Engineer: What is the target?

Analyst: A DUF4325 domain-containing protein from Gammaproteobacteria, possibly just one domain of it.

Engineer: The target sequence is MNTIKVYDLTGRNAISMQKGDKIYQILIENIMEKQKTILDFKDVSLFASPFFNAAIGHLLKDITIDELLIYMEPTNLNDTGKELLNLVISNALSFYSEKENKSE

Our starting binder, a nanobody, is EVQLVESGGGVVQPGGSLRLSCVASRIIVEERPMAWYRQTPGNQRDWLATIMPTGFKFYADSVKGRFTVSRDNAKNTVYLQMNSLRPEDTALYYCRDLESGYWGQGTLVTVSS

In silico complex, binder last:
């Protein structure tokens, strides 16, 4: 079990692909080691799709929605962040699984 | 072993609503991601929604805005509220504990006039 304070990596604004990539690298390493990661978004107030796509959506290229949700749990997201994350995940599932594996 | 028992399925008209229940044994639903799936004959099970230990909820595009996942921790039960039902929602609906991978037996939902 690992807890990552996203604010320490992004500050108030989780908006860029580059900051998303930092989160992705931590997540993929922990997933490969079968370790759960809690992403703590306390004090992160502004979000954009490039951040969530890079950090989380990209994982769905190689893992299933079930594997993602076993090993990653967001906490303290504001309402905008919750809505955007769900949208990014839904779009990534459609994008990566249009021929296969969307339900696995 | 983990046991999941779905109920609440039935026959309903288009536009109607149903609430499915999944009662769990030998696990605590609050402590792990719990998911709903559905399956039509000859097809894979399709993911619909997951509720996380923190209460965070994720939905597939096909049901977002119409279905709501929730839970009652005191009853160790997960729910799927299904509104604005359509004939294409006709399926066998399953609950799943993602950590164990165990499935319930399913509950049948039929949407037709």
């Amino acid at each position: 079990m690992n807890t990552i304070k996203v604010y320490d990596l992004t500050g108030r604004n989780a908006i860029s692909m580059q900051k998303g990539d930092k989160i992705y690298q931590i997540l993929i390493e922990n997933i490969m080691e079968k370790q759960k990661t809690i992403l703590d978004f306390k004090d992160v107030s502004l979000f954009a799709s490039p951040f969530f796509n890079a950090a989380i959506g990209h994982l769905l290229k190689d893992i299933t929605i079930d594997e993602l949700l076993i090993y990653m749990e967001p906490t303290n997201l504001n309402d905008t962040g919750k809505e955007l994350l769900n949208l990014v995940i839904s779009n990534a599932l459609s994008f990566y699984s249009e021929k296969e594996n969307k339900s696995e | 072993e983990v046991q999941l028992v779905e109920s609440g399925g039935g026959v309903v008209q288009p536009g109607g609503s149903l609430r499915l229940s999944c009662v769990a044994s030998r696990i605590i639903v609050e402590e792990r991601p719990m998911a709903w799936y559905r399956q039509t004959p000859g097809n894979q099970r399709d993911w619909l929604a997951t509720i996380m230990p923190t209460g965070f909820k994720f939905y597939a595009d096909s049901v977002k805005g119409r279905f709501t996942v929730s839970r009652d921790n005191a009853k160790n039960t997960v729910y799927l509220q299904m509104n604005s039902l359509r004939p294409e929602d006709t399926a066998l609906y399953y609950c799943r504990d993602l950590e164990s991978g165990y499935w319930g037996q399913g509950t049948l939902v039929t949407v037709s006039s």

Where is the site?

Analyst: Numbering each chain sequentially, it spans the target's helical residues Asp66, Leu69, Ile70, Leu85, Asn86 and Ile89, and a strand from Met72 to Thr75. Nothing here is measured: structures and binding effects are all model predictions.

Engineer: What do P53S and F58N do in the binder's CDR2?

Analyst: The predicted effect is strongly negative. Pro53 rests against target Glu73, and Phe58 covers the target's Leu69, Pro74, Leu85, Asn86 and Ile89; the variant has no reliable pose. Polar asparagine may suit that greasy patch poorly, though either swap could be responsible.

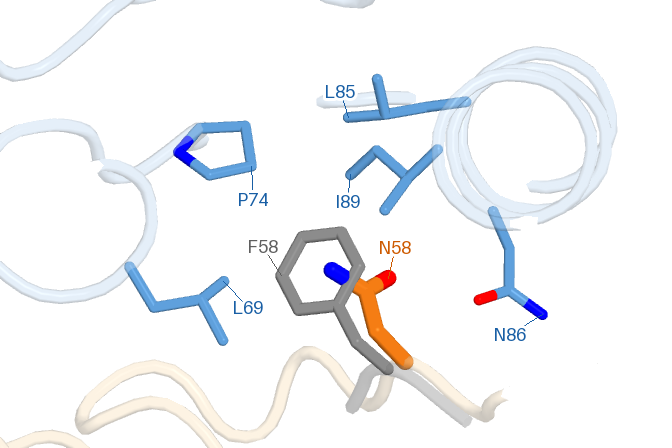
F58N near target Leu69, Leu85 and Ile89, with the old side chain gray, the new one orange and target residues blue. Only one of the repeated predictions is pictured each time, with dashes for its possible hydrogen bonds; the description keeps to bonds found in a majority of the models.

Engineer: And T50W, also in CDR2?

Analyst: It underperforms badly in silico. Thr50 sits against target Leu69, and with tryptophan no convincing complex emerges. The large ring probably lacks room.

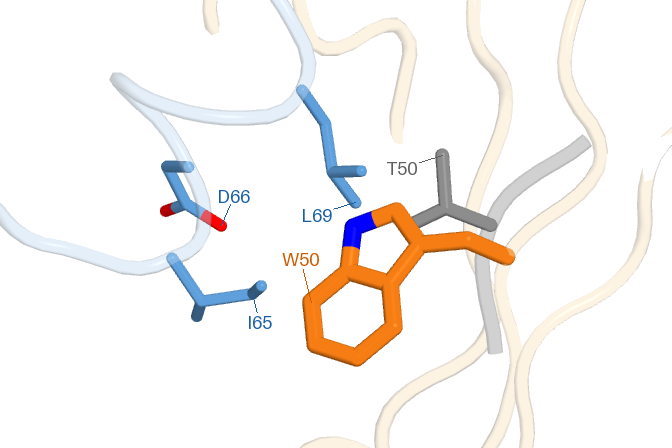
T50W beside target Ile65, Asp66 and Leu69.

Engineer: What about M52H with Y59M in that loop?

Analyst: The pair is computed to be very unfavorable. His52 keeps methionine's contacts with target Leu69 and Glu73, but Met59 loses Tyr59's backbone hydrogen bonds to target Asn86 and Ser90. Tyrosine may hold that stretch of backbone in place.

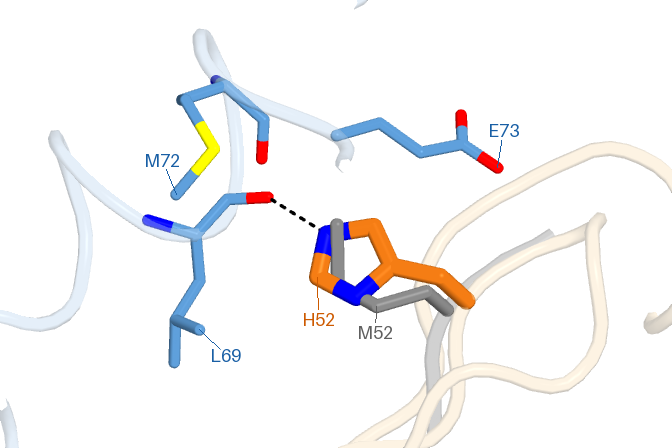
M52H with target Leu69, Met72 and Glu73.

Engineer: P33T in CDR1, plus F58Y?

Analyst: This variant underperforms in silico. Position 33 only grazes the target either way. Tyr58 keeps most of phenylalanine's contacts but loses target Pro74, and the binder's Leu98 shifts from target Asp66 toward Leu69. The added hydroxyl may fit the nonpolar patch poorly.

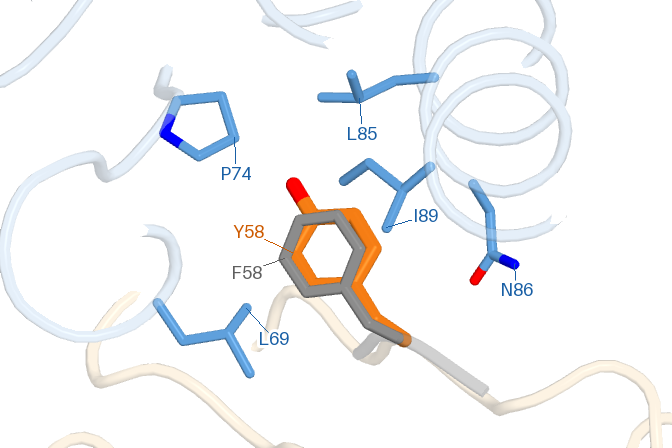
F58Y among target Leu69, Pro74, Leu85 and Ile89.

Engineer: How about P33R with E99D in CDR3?

Analyst: The predicted effect is negative. Arg33 gains a salt bridge to target Glu73 and hydrogen bonds to the target backbone, while Asp99, unlike the glutamate, pairs with target Lys36. However, Arg33 also nears that like-charged lysine, and the binder's Phe58 and Tyr59 lose target Asn86. Those costs may outweigh the gains.

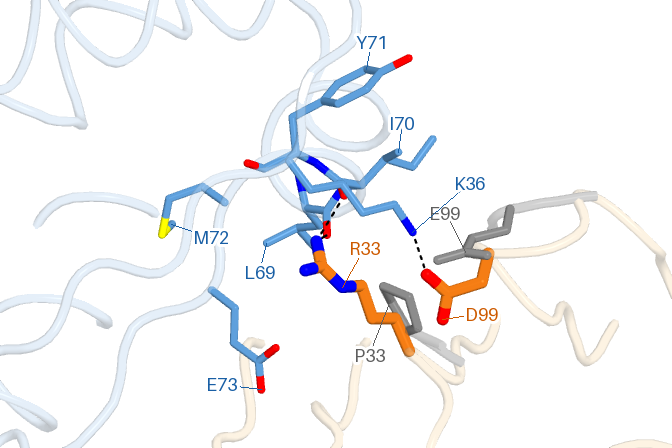
P33R and E99D near target Lys36, Ile70 and Glu73.

Engineer: What happens with K57E and F58V in CDR2?

Analyst: They outperform the start in silico, making this variant the incumbent. Lys57 only brushes target Asn86, whereas Glu57 hydrogen-bonds to it through its backbone. Val58 gives up target Pro74 and Leu85 but keeps Leu69, Asn86 and Ile89. The binder's Phe56 picks up Leu85, and its Thr54 bonds to Pro74's backbone. A smaller hydrophobe may let the loop settle, though neither swap is isolated.

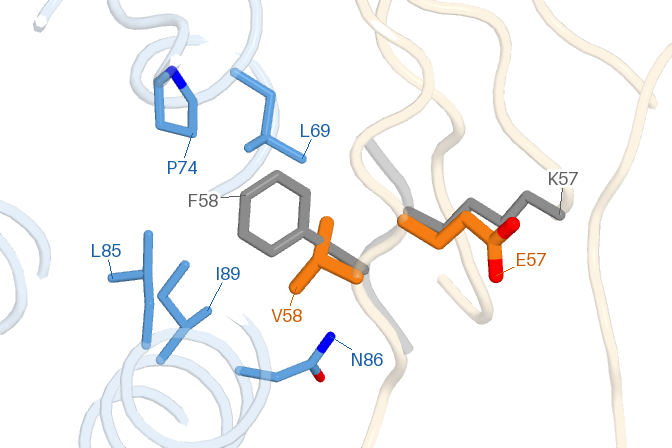
F58V and K57E by target Leu69, Asn86 and Ile89.

Engineer: And P53G on that background?

Analyst: The predicted effect is neutral. Glycine trades proline's packing against target Glu73 for a backbone hydrogen bond to it, apparently an even exchange. Pro53 stays.

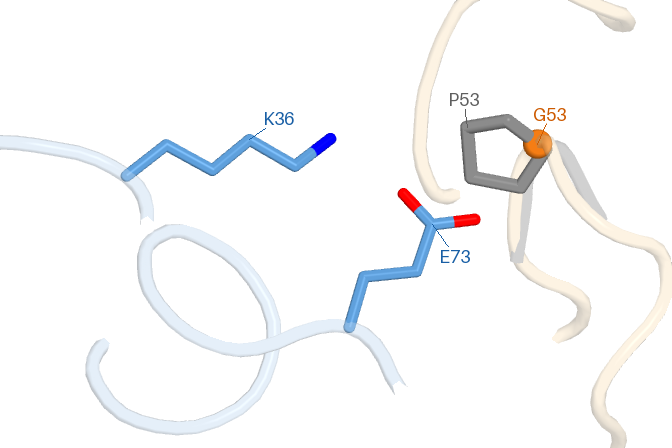
P53G near target Lys36 and Glu73.

Engineer: Y59D, with L98F in CDR3?

Analyst: That is computed to be unfavorable. Asp59 keeps the backbone bond to target Asn86 and adds a side-chain one. Phe98 retains leucine's contacts with target Asp66 and Ile70 and also reaches Leu69. These gains don't explain the decline.

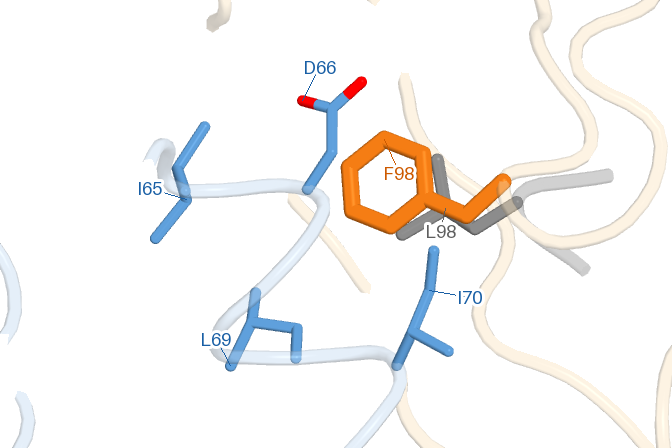
L98F against target Asp66, Leu69 and Ile70.

Engineer: What does M52Q do?

Analyst: Its predicted effect is positive, and it joins the incumbent. Methionine only leans on target Leu69 and Glu73. Gln52 keeps the Glu73 contact and hydrogen-bonds to the target backbone at Leu69 and Met72. Its amide likely satisfies polar groups that methionine cannot.

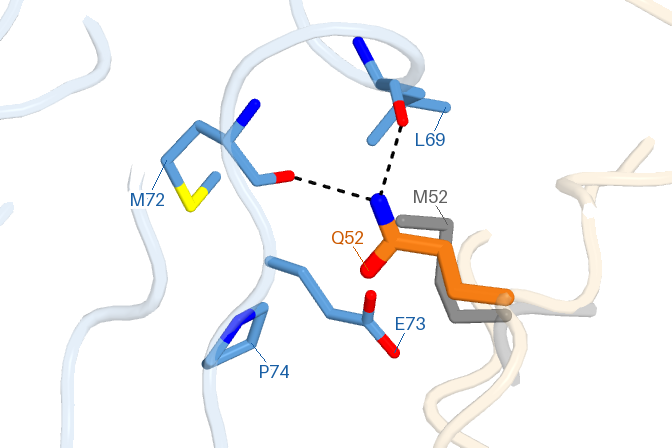
M52Q with target Leu69, Met72 and Glu73.

Engineer: F56R in CDR2, together with L98F?

Analyst: The variant underperforms severely in silico. Phe56 lies against the target's Pro74, Lys82 and Leu85, and Leu98 against its Asp66 and Ile70; after the swaps, the pose is uncertain. Arginine would put positive charge near Lys82, a plausible cost, but Phe98 may contribute.

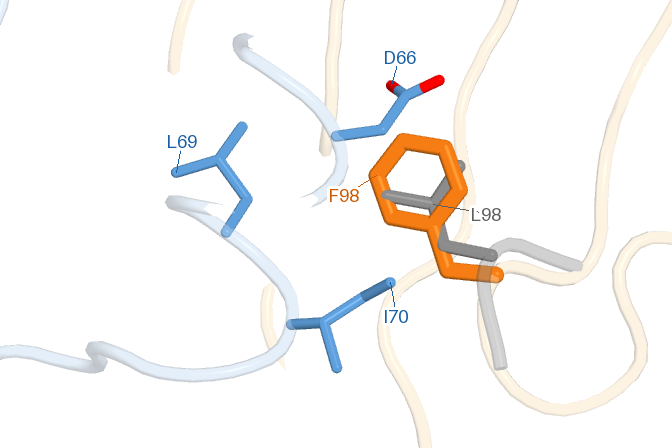
L98F laid onto the earlier design's pose, near target Asp66, Leu69 and Ile70.

Engineer: What about P33V alone?

Analyst: It ties with the incumbent in silico and is not kept. Proline touches target Ile70 and valine touches Leu69 instead, so one small nonpolar contact replaces another.

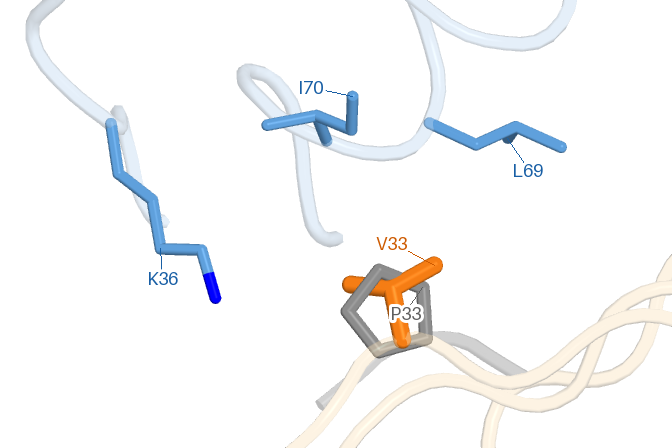
P33V beside target Lys36, Leu69 and Ile70.

Engineer: And T50L with P53Y?

Analyst: The predicted effect is sharply negative. Thr50 and Pro53 fit against target Leu69 and Glu73 respectively, but their replacements yield no dependable pose. Both are bulkier, so crowding is plausible at either position.

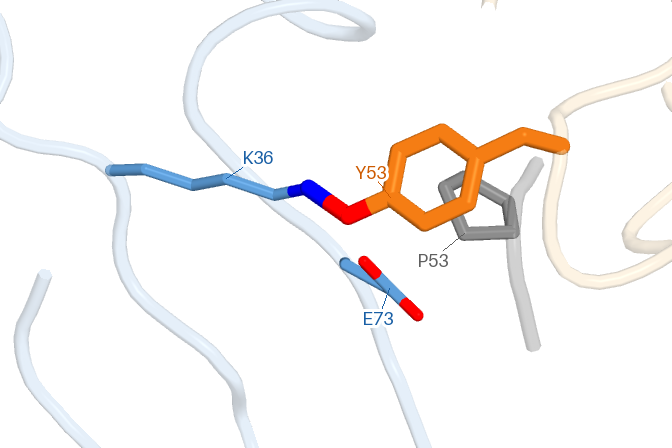
P53Y near target Lys36 and Glu73.

Engineer: How do R96T and L98Y fare in CDR3?

Analyst: They are computed to be unfavorable. Thr96 loses arginine's salt bridge to target Asp66, while Tyr98 keeps leucine's contacts with target Asp66 and Ile70. The cost could lie in either swap.

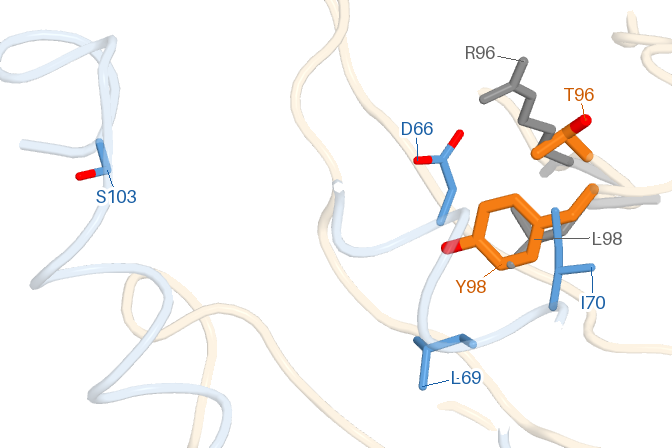
L98Y and R96T around target Asp66, Leu69 and Ile70.

Engineer: V58H with Y59M?

Analyst: The pair underperforms by a wide margin in silico. His58 hydrogen-bonds to target Asn86 but loses valine's contact with Ile89. Met59 drops the backbone bond to Asn86, and the binder's Thr54 loses its bond to target Pro74. The loop appears less well seated.

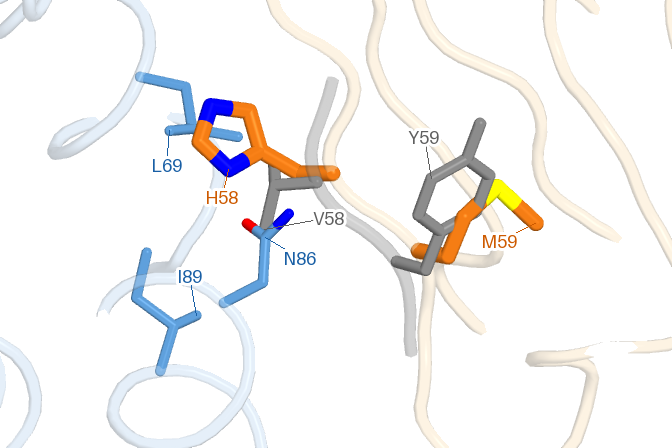
V58H and Y59M by target Leu69, Asn86 and Ile89.

Engineer: What about S100N in CDR3?

Analyst: The predicted effect is negligible, so the incumbent stands. Neither serine nor asparagine makes lasting contact with the target.

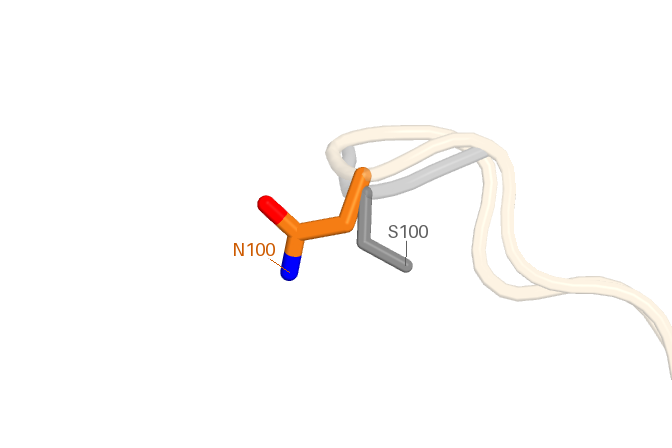
S100N, with no target residue close enough to draw.

Engineer: And E99T next door?

Analyst: It is computed to be neutral and is left out. In the incumbent, Glu99 forms a salt bridge with target Lys36, which threonine loses. That pairing seems to add little, perhaps because water competes for it.

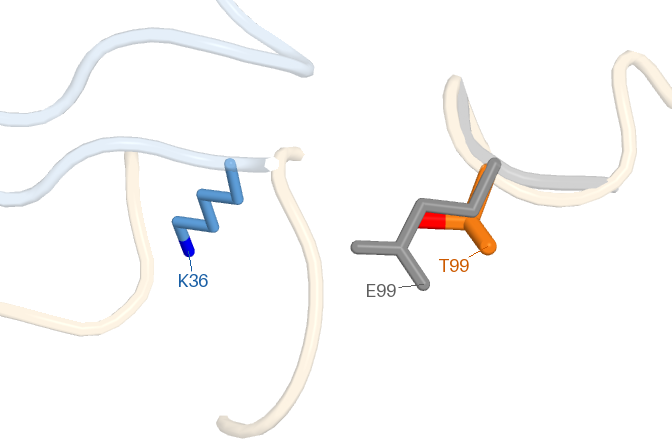
E99T near target Lys36.

Engineer: T50M with F56M?

Analyst: Together they are computed to be highly unfavorable. Thr50's fit against target Leu69 and Phe56's against Pro74, Lys82 and Leu85 give way to an unresolved pose. Methionine may be too long at 50, or a poor substitute for the flat ring at 56.

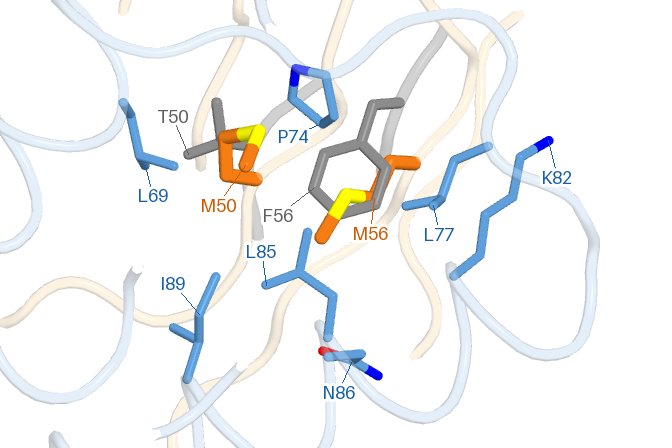
F56M and T50M among target Leu69, Pro74, Lys82 and Leu85.

Engineer: What do T54S in CDR2 and R96I do?

Analyst: This variant outperforms the incumbent in silico and replaces it. Ser54 keeps threonine's hydrogen bonds to target Glu73 and the Pro74 backbone. Ile96 loses the salt bridge to target Asp66, while the binder's framework Tyr37, already hydrogen-bonded to Asp66, now also presses against it. The bridge therefore looks dispensable, though the gain can't be assigned to either swap.

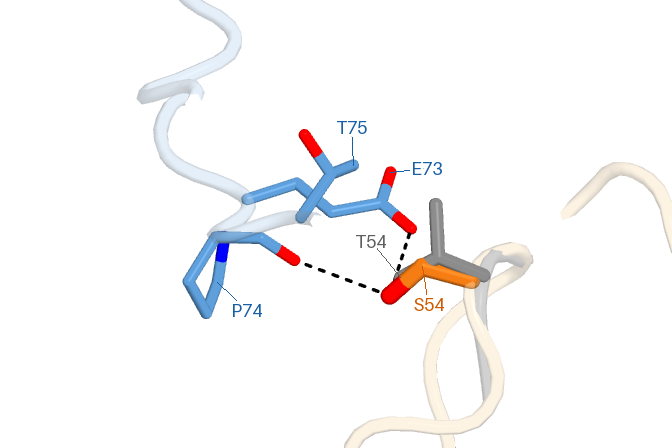
T54S beside target Glu73, Pro74 and Thr75.

Engineer: Which design is best overall?

Analyst: That one, carrying M52Q, T54S, K57E, F58V and R96I. It far outperforms the start in silico, with a confidently modelled interface. Its sequence is EVQLVESGGGVVQPGGSLRLSCVASRIIVEERPMAWYRQTPGNQRDWLATIQPSGFEVYADSVKGRFTVSRDNAKNTVYLQMNSLRPEDTALYYCIDLESGYWGQGTLVTVSS

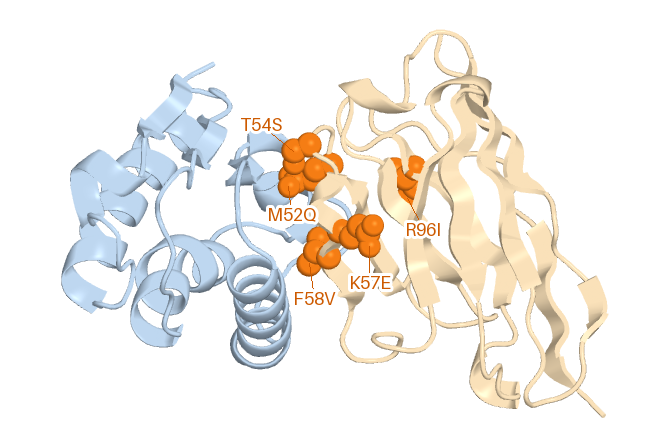
The final complex, with the target pale blue, the binder pale orange and side chains that differ from the start as orange spheres.

Engineer: So what does this target want from a binder?

Analyst: The predictions favor an interface led by CDR2. On the binder, that means a small residue at 50 against target Leu69, an amide at 52 for the target backbone, and a small hydroxyl at 54 for target Glu73. They also favor phenylalanine at 56 and a compact hydrophobe at 58 over the nonpolar patch, with the backbone of Glu57 and Tyr59 bonding to target Asn86. Framework Tyr37 and Trp47, along with Leu98, cover the target helix around Ile65 and Asp66.

Avoid bulk at 50. On the weaker evidence of paired swaps, also avoid polar residues at 58, aromatics at 98, and replacing Phe56 or Tyr59. Positions 99 and 100 look tolerant, and extra salt bridges are no guarantee of better predicted binding.